An isoleucine near the start of a helix stood out on this binding site, with a proline beside it, small alanine and glycine residues farther along, and arginines and histidines around the edge. The target was a STAS domain-containing protein from Micromonosporaceae, possibly just one domain of it, and the binder was a 70-residue, three-helix minibinder. Nothing was tested at the bench: all structures and binding effects here were computed.

Target: MTTATVDVTTSSDGTLVIHPLGRLDAEDTIGLRRTVVRAIRHDRPLRLVLDLTDAVDLDPINLGTLAAACHLGDDHQVAVFLDHRSPALAERLHAAGVPRHRLRHVS

Starting binder: DEKKTELLIENYKELYKGEPGFERRLKEKEEEFREFVKKFFSEKDEKERERIFKQIFEFLEEIRKERRRR

Predicted starting complex, target first:
């Protein structure tokens, strides 16, 4: 059983935080996609943070989901940010279509 | 590989499924979309793979935003 779980919490200021746990390979993409879509189209927080500080690998499918989230958020009045600790990951996300102002380095 | 191609295609379709008019507009360009994805998975040069991946994203975003040009 390969399980990548996606933890969803709400911060005290109302920010919705999606925190993928474990590896994000191609077989584990459905949970992330469903969670992101629900957040942007249904929950519609003013701010959505995708916490990637525990991400180990990002398969192209997950890269596509994360890049799309930023732009779908713009259309649904959800400010999307991707939190990371890896400049290499940030460059991969940018190359995939994530605007640099959505990429936040967390130390 | 054929499995990864279909997985990426399906993920994008599901991701944009709720966007107004997207499914209809993508159907008109389905073969072009599929060709981009096949090209991505067949490409071995990492810089070219990145470029093709970005092209897939931009292609889908144009389709998503098309209603806004009225």
């Amino acid at each position: 059983m390969t399980t990548a779980t996606v933890d969803v919490t709400t911060s005290s200021d109302g920010t919705l935080v999606i925190h993928p746990l474990g590896r994000l390979d191609a077989e584990d993409t459905i949970g992330l996609r469903r969670t992101v879509v629900r957040a942007i189209r249904h929950d519609r927080p003013l701010r959505l943070v995708l916490d990637l500080t525990d991400a180990v690998d990002l398969d192209p499918i997950n890269l596509g989901t994360l890049a799309a989230a930023c732009h779908l958020g713009d259309d649904h009045q959800v400010a999307v940010f991707l939190d990371h600790r890896s400049p290499a990951l940030a460059e991969r996300l940018h190359a995939a279509g994530v605007p640099r102002h959505r990429l936040r380095h967390v130390s | 590989d054929e499995k990864k191609t279909e997985l990426l295609i399906e993920n994008y379709k599901e991701l944009y499924k709720g966007e107004p008019g997207f499914e209809r507009r993508l159907k008109e360009k389905e073969e072009e979309f599929r060709e981009f994805v096949k090209k991505f998975f067949s490409e071995k040069d990492e810089k070219e793979r990145e470029r093709i991946f970005k092209q897939i994203f931009e292609f889908l975003e144009e389709i998503r935003k098309e209603r806004r040009r009225r």

That isoleucine was the target's Ile61. The binder's first helix lay across it and the target's Arg33, Ala68 and Leu72, while the third ran from the target's Pro60 to Asp75. Every mutation below belongs to the binder.

## Variant 1: positions 7, 8 and 61

The combination of p.Leu7Lys, p.Leu8Phe and p.Glu61Asn came out behind the starting design in the prediction. Leu7 had only grazed the target's Ile61, whereas lysine rested against it and hydrogen-bonded to the backbone of the target's Ala26. Phe8 and Asn61 kept their predecessors' partners, the target's Ile61 and His71. The binder's Arg64 moved from the target's Leu72 to His71, but nothing singled out a cause.

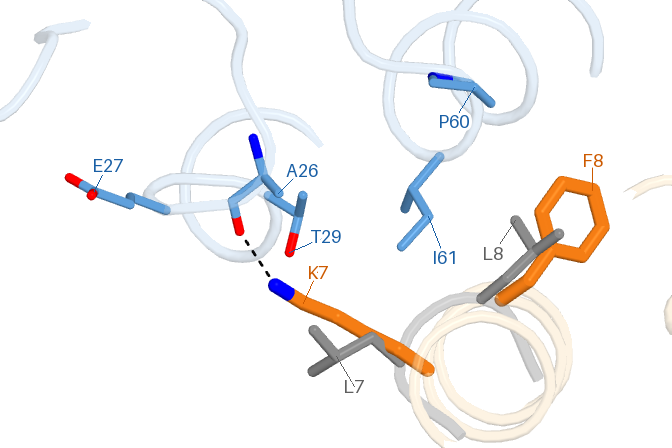
Mutations p.Leu7Lys and p.Leu8Phe near the target's Ala26, Pro60 and Ile61, with old side chains gray, new ones orange and target residues blue. In every panel, a dashed line is a polar contact in that particular model; the text counts only contacts that most of the models share.

## Variant 2: positions 19, 57 and 61

Together, p.Glu19Asp, p.Phe57Met and p.Glu61Asp were expected to hurt badly. Glu19 had formed a salt bridge with the target's Arg41 and a hydrogen bond with His76, while Glu61 had leaned on the target's His71. Neither aspartate, each a carbon shorter, kept a lasting contact. Met57 touched only the target's Gly64, abandoning the phenylalanine's patch of Ala67, Ala68, His71 and Gly97. The binder also shifted, and any of these losses could have mattered.

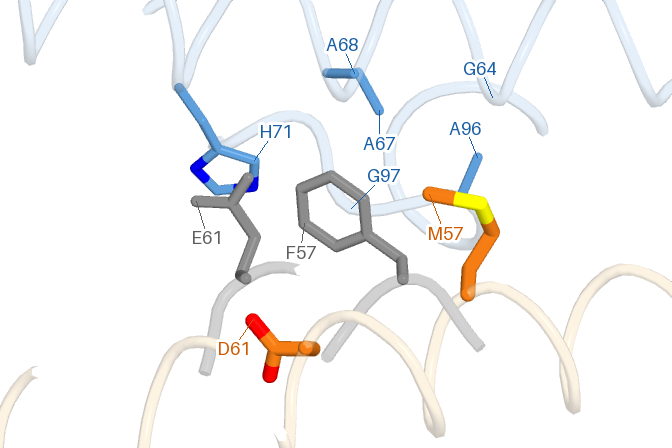
Mutations p.Phe57Met and p.Glu61Asp, with the target's Gly64, Ala67, Ala68 and His71.

## Variant 3: positions 7, 19 and 54

A variant carrying p.Leu7Lys, p.Glu19Asp and p.Lys54Tyr fell far behind in the prediction. It could not be placed reliably on the target, so there were no new contacts to read. Leu7 and Lys54 had merely brushed the target's Ile61 and Ala95, respectively. Shortening the well-connected Glu19 was therefore a reasonable suspect, though that mutation was never tried alone.

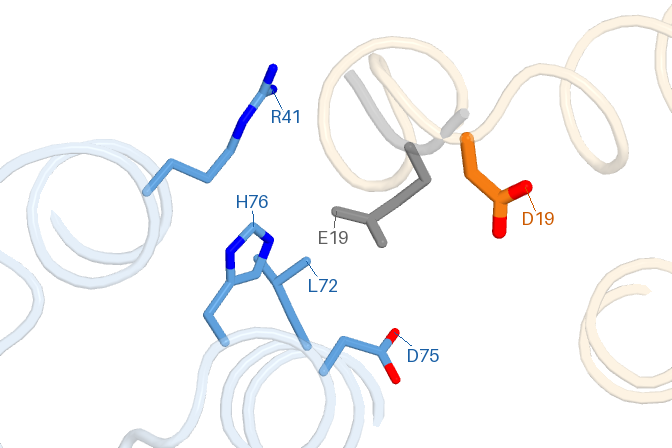
Mutation p.Glu19Asp, with the target's Arg41, Leu72, Asp75 and His76.

## Variant 4: position 57

On its own, p.Phe57Asn was expected to hurt binding severely. Asparagine hydrogen-bonded to the backbone of the target's Ala96 but gave up the ring's contacts with Ala67, Ala68, His71 and Gly97. Alanine and glycine leave room for a broad, flat side chain to lie close to the backbone, and a small amide apparently could not replace that coverage. Methionine had also failed to cover this patch.

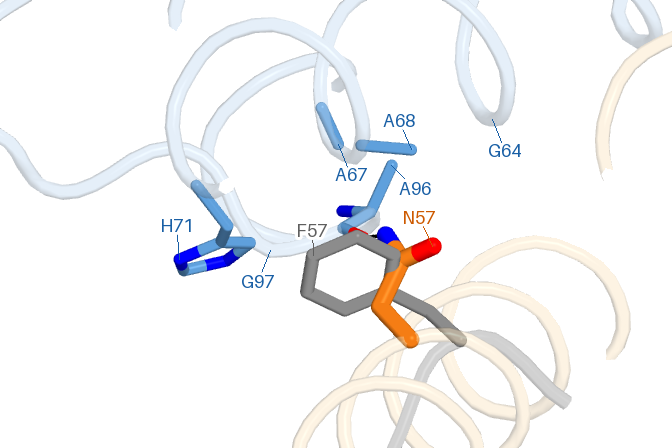
Mutation p.Phe57Asn, with the target's Ala67, Ala68, His71, Ala96 and Gly97.

## Variant 5: position 53

With p.Phe53Ile, the binder came out ahead in the prediction, and this became the best design so far. Phenylalanine had spread over the target's Pro60, Leu63, Gly64 and Ala96, while isoleucine settled against Pro60 and Ile61. Elsewhere, the binder's Asn11 moved from the target's Ile61 and Thr65 toward Ile30 and Arg33, and the binder's Lys17 gained a backbone hydrogen bond to the target's Arg41. The compact, branched side chain may have let the whole binder seat better.

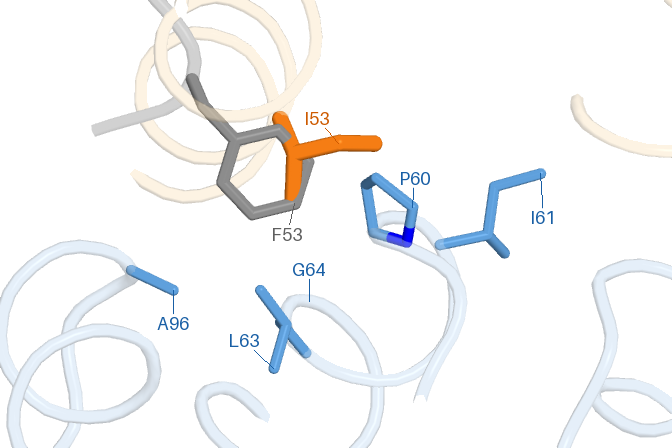
Mutation p.Phe53Ile, with the target's Pro60, Ile61, Leu63, Gly64 and Ala96.

## Variant 6: positions 8, 41 and 68

Adding p.Leu8Phe, p.Phe41Tyr and p.Arg68Lys to the new Ile53 design was expected to hurt. Phe41 had skimmed the target's Ile61, and tyrosine's hydroxyl allowed a hydrogen bond to the target's Asp59. Phe8 stayed on the target's Ile61, and neither arginine nor lysine at 68 held a persistent contact. However, the binder changed position, its Asn11 losing nonpolar contact with the target's Ile30 and Arg33, and its Leu15 leaving Leu72.

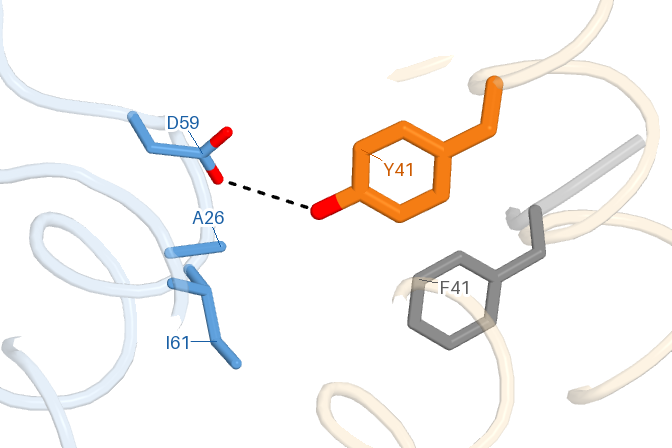
Mutation p.Phe41Tyr, with the target's Ala26, Asp59 and Ile61.

## Variant 7: position 41

The single mutation p.Phe41Glu came out behind in the prediction. The ring's light touch on the target's Ile61 disappeared, and glutamate found no regular partner. So small a contact explained little. A charge may have been unwelcome beside a hydrophobic residue, or the ring may have supported the binder's own fold.

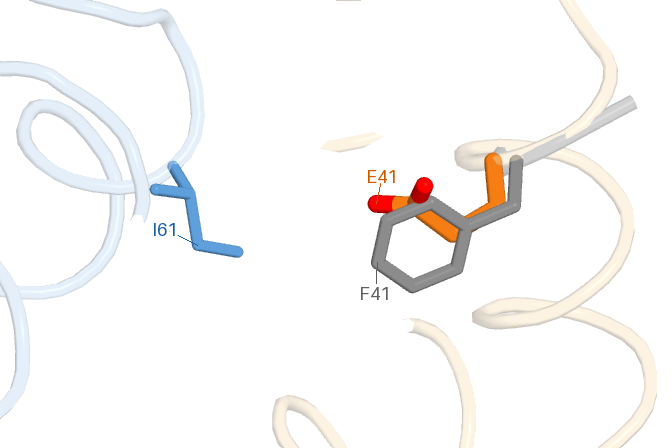
Mutation p.Phe41Glu beside the target's Ile61.

## Variant 8: positions 7, 41 and 61

For p.Leu7Lys, p.Phe41Tyr and p.Glu61Asn combined, the prediction put the binder far behind. Lys7 grazed the target's Ile30, where leucine had lacked a stable contact, and Tyr41 skimmed Ile61 as phenylalanine had. Asn61 turned a faint contact with the target's His71 into a hydrogen bond. Meanwhile, the binder's Phe57 lost that histidine and its Leu15 lost the target's Leu72, which may have outweighed the new bond.

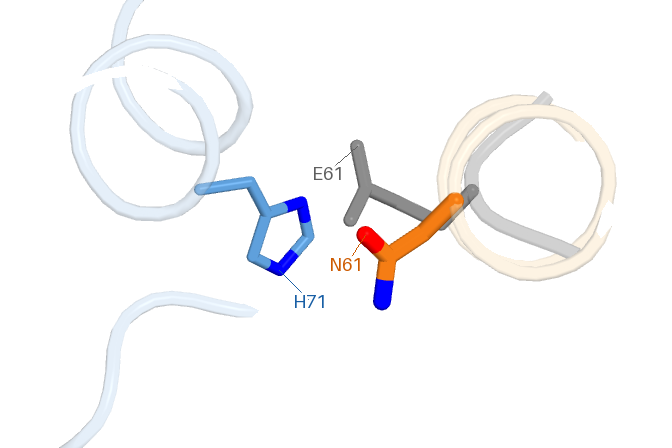
Mutation p.Glu61Asn beside the target's His71.

## Variant 9: position 8

Tried alone, p.Leu8Phe was expected to hurt. Leucine had touched just the target's Ile61, and the larger ring reached Ala26 and Thr29 as well. Farther along the helix, the binder's Tyr16 lost the target's Leu72. Extra contact was evidently no guarantee of a better fit, and the rigid ring may have been too bulky beside Ile61.

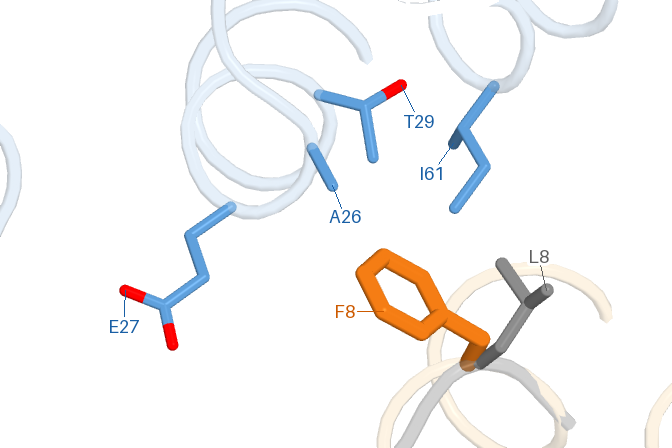
Mutation p.Leu8Phe, with the target's Ala26, Glu27, Thr29 and Ile61.

## Variant 10: positions 7, 8 and 68

The trio p.Leu7Lys, p.Leu8Phe and p.Arg68Lys came out a long way behind in the prediction. Lys7 gained contact with the target's Ile30, Phe8 remained on Ile61, and position 68 still had no consistent partner. Phe8 was already a predicted liability, but these contacts did not account for so large a drop.

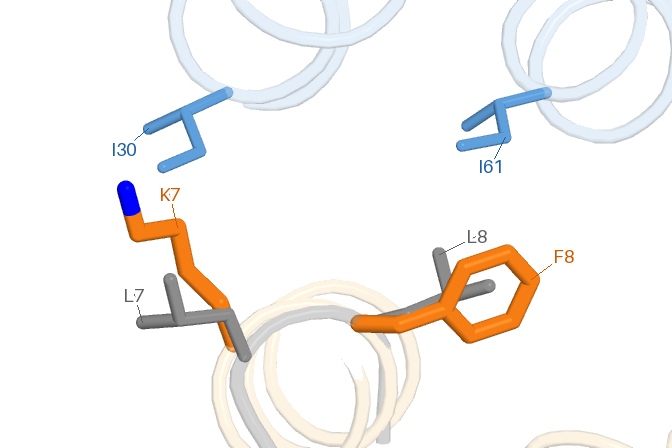
Mutations p.Leu8Phe and p.Leu7Lys, with the target's Ile30 and Ile61.

## Variant 11: positions 8, 49 and 53

A heavy cost was predicted for p.Leu8Phe, p.Arg49Lys and p.Ile53Leu, which came out far behind. Leu53 left the target's Pro60 and Ile61 for Leu63 and Ala96, partners of the original phenylalanine. Lys49 lost arginine's faint contact with the target's Asp59, while Phe8 stayed against Ile61. The backbone hydrogen bond from the binder's Lys17 to the target's Arg41 also vanished, so part of the arrangement that arrived with Ile53 was undone.

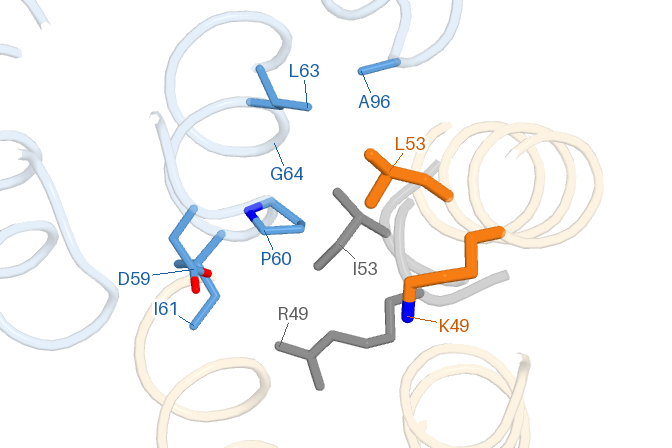
Mutations p.Ile53Leu and p.Arg49Lys, with the target's Asp59, Pro60, Ile61, Leu63 and Ala96.

## Variant 12: positions 4, 43 and 53

Combining p.Lys4Glu, p.Glu43Ser and p.Ile53Leu was expected to hurt greatly. Positions 4 and 43 had no enduring contact with the target before or after. Leu53 kept the target's Pro60 but lost Ile61, and the binder's nearby Glu50 came away from Pro60 and Leu63. That pointed toward position 53, although indirect effects of the other mutations remained possible.

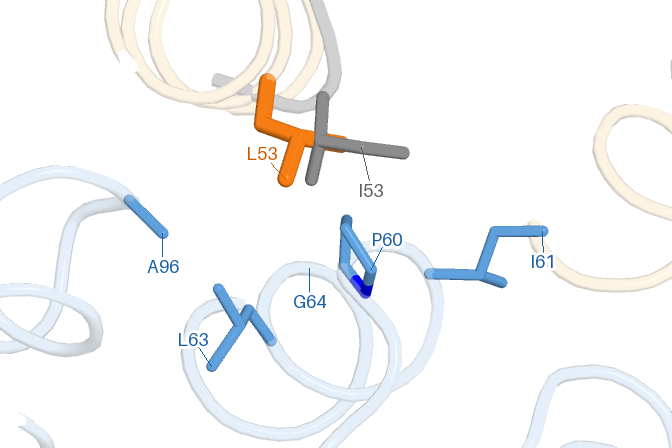
Mutation p.Ile53Leu, with the target's Pro60, Ile61 and Leu63.

## Variant 13: positions 7, 41 and 67

The set p.Leu7Lys, p.Phe41Tyr and p.Arg67Ala came out ahead in the prediction, and all three joined Ile53 in the best design so far. Positions 7 and 67 stayed free of regular target contacts, Tyr41 brushed the target's Ile61 as before, and the binder's Leu15 lost the target's Ala68. The contacts did not explain the gain. Alanine favors helices and lysine suits exposed surfaces, so the binder's own structure may have benefited, but no single mutation could be credited.

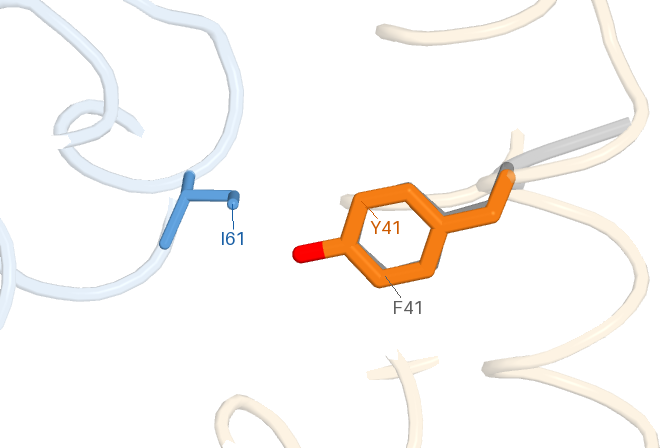
Mutation p.Phe41Tyr beside the target's Ile61.

## Variant 14: position 53

By itself, p.Ile53Leu left the binder far behind the updated design in the prediction. Leucine touched the target's Leu63 instead of Pro60 and Ile61. The binder's Leu15 lost the target's Leu72, and its Lys17 lost the backbone bond to Arg41. Since leucine and isoleucine are isomers, shape was the likely cause. Isoleucine branches closer to the backbone, and of the side chains tried here it alone engaged both Pro60 and Ile61.

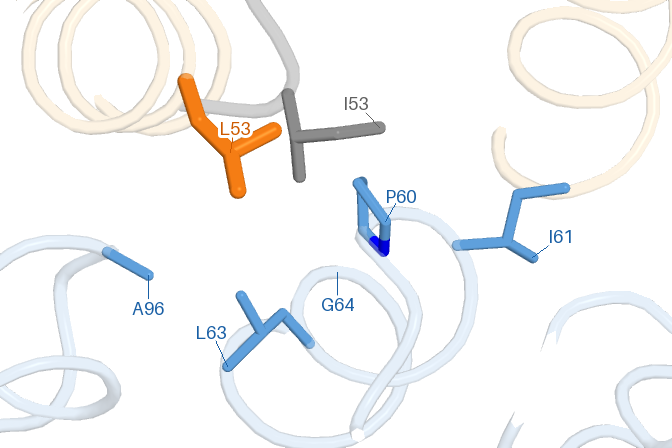
Mutation p.Ile53Leu, with the target's Pro60, Ile61, Leu63 and Gly64.

## Variant 15: position 8

On this newer background, p.Leu8Phe was expected to hurt a great deal. The ring added the target's Pro60 to leucine's contact with Ile61, while the binder's Phe40 lost Ile61 and its Glu50 lost Pro60. This looked like crowding, and it agreed with every earlier Phe8 variant having fallen behind.

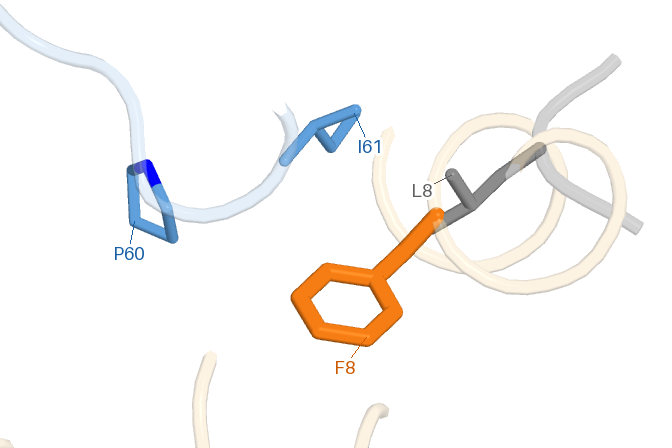
Mutation p.Leu8Phe, with the target's Pro60 and Ile61.

## Variant 16: position 61

The prediction placed p.Glu61Asn, now alone, behind the best design so far. Asparagine kept glutamate's contact with the target's His71 and added a hydrogen bond. Yet the binder's Phe57 came off the target's Ala67 and His71, and its Glu19 lay less closely against Arg41. As in variant 8, bonding to the histidine seemed to come at the expense of the neighboring ring.

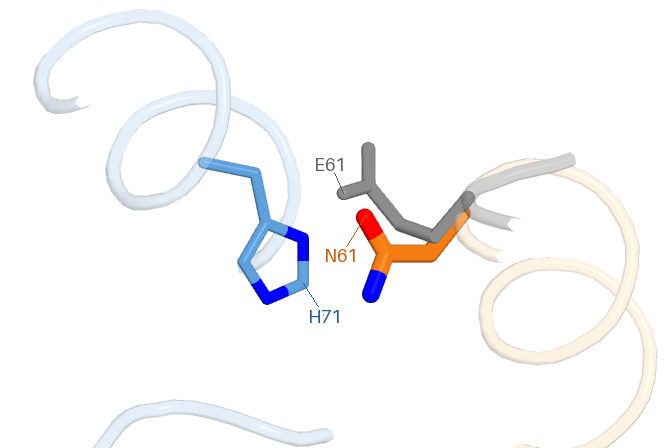
Mutation p.Glu61Asn next to the target's His71.

## Variant 17: position 64

The mutation p.Arg64Leu was expected to hurt. Arginine had formed a salt bridge with the target's Asp75, whereas leucine made only glancing contact with Leu72 and Asp75. The shorter, uncharged side chain apparently offered too little hydrophobic contact to repay the lost charge pair.

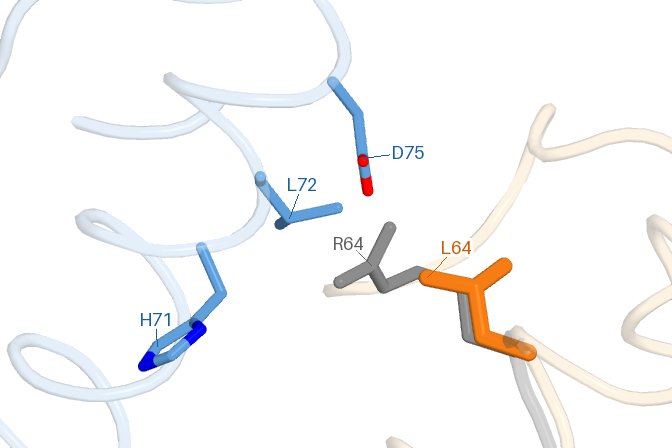
Mutation p.Arg64Leu, with the target's His71, Leu72 and Asp75.

## What the predictions favored

The best design overall was variant 13, carrying p.Leu7Lys, p.Phe41Tyr, p.Phe53Ile and p.Arg67Ala. It came out ahead of the start in the prediction, with a confidently modelled interface.

Final binder: DEKKTEKLIENYKELYKGEPGFERRLKEKEEEFREFVKKFYSEKDEKERERIIKQIFEFLEEIRKEARRR

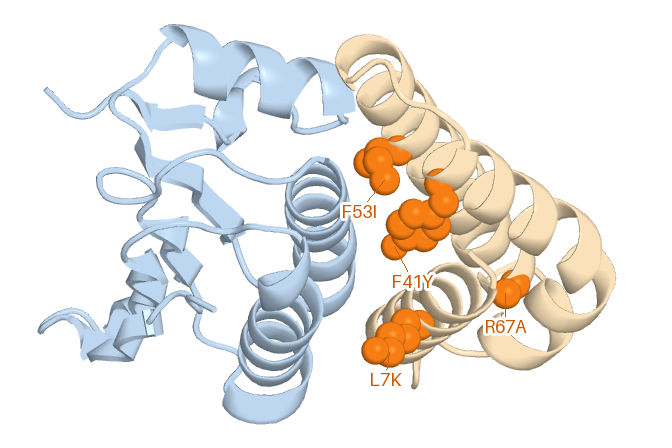
The final complex, with the target pale blue, the binder pale orange and side chains that differ from the start as orange spheres.

Around the target's Pro60 and Ile61, the predictions favored closely fitted hydrophobic residues: isoleucine at binder position 53 and leucine at 8, accompanied by Phe40, with an aromatic ring preferred to glutamate at 41. The target's Ala67, Ala68, His71 and Gly97 suited the flat ring of the binder's Phe57, with glutamate beside it at 61.

At the edges, long charged side chains paired with the target: the binder's Glu19 with Arg41, Glu50 with Arg92, and Arg64 and Arg68 with Asp75. Of these, only Arg64 was changed alone. The binder's Asn11 and Leu15, never mutated, held the first helix against the target's Arg33, Thr65 and Leu72.

The changes to avoid, by prediction, were phenylalanine at 8, leucine at 53 or 64, asparagine at 57 or 61, glutamate at 41 and, less certainly, aspartate at 19. A new hydrogen bond or a bigger side chain tended not to pay when it displaced existing hydrophobic contacts.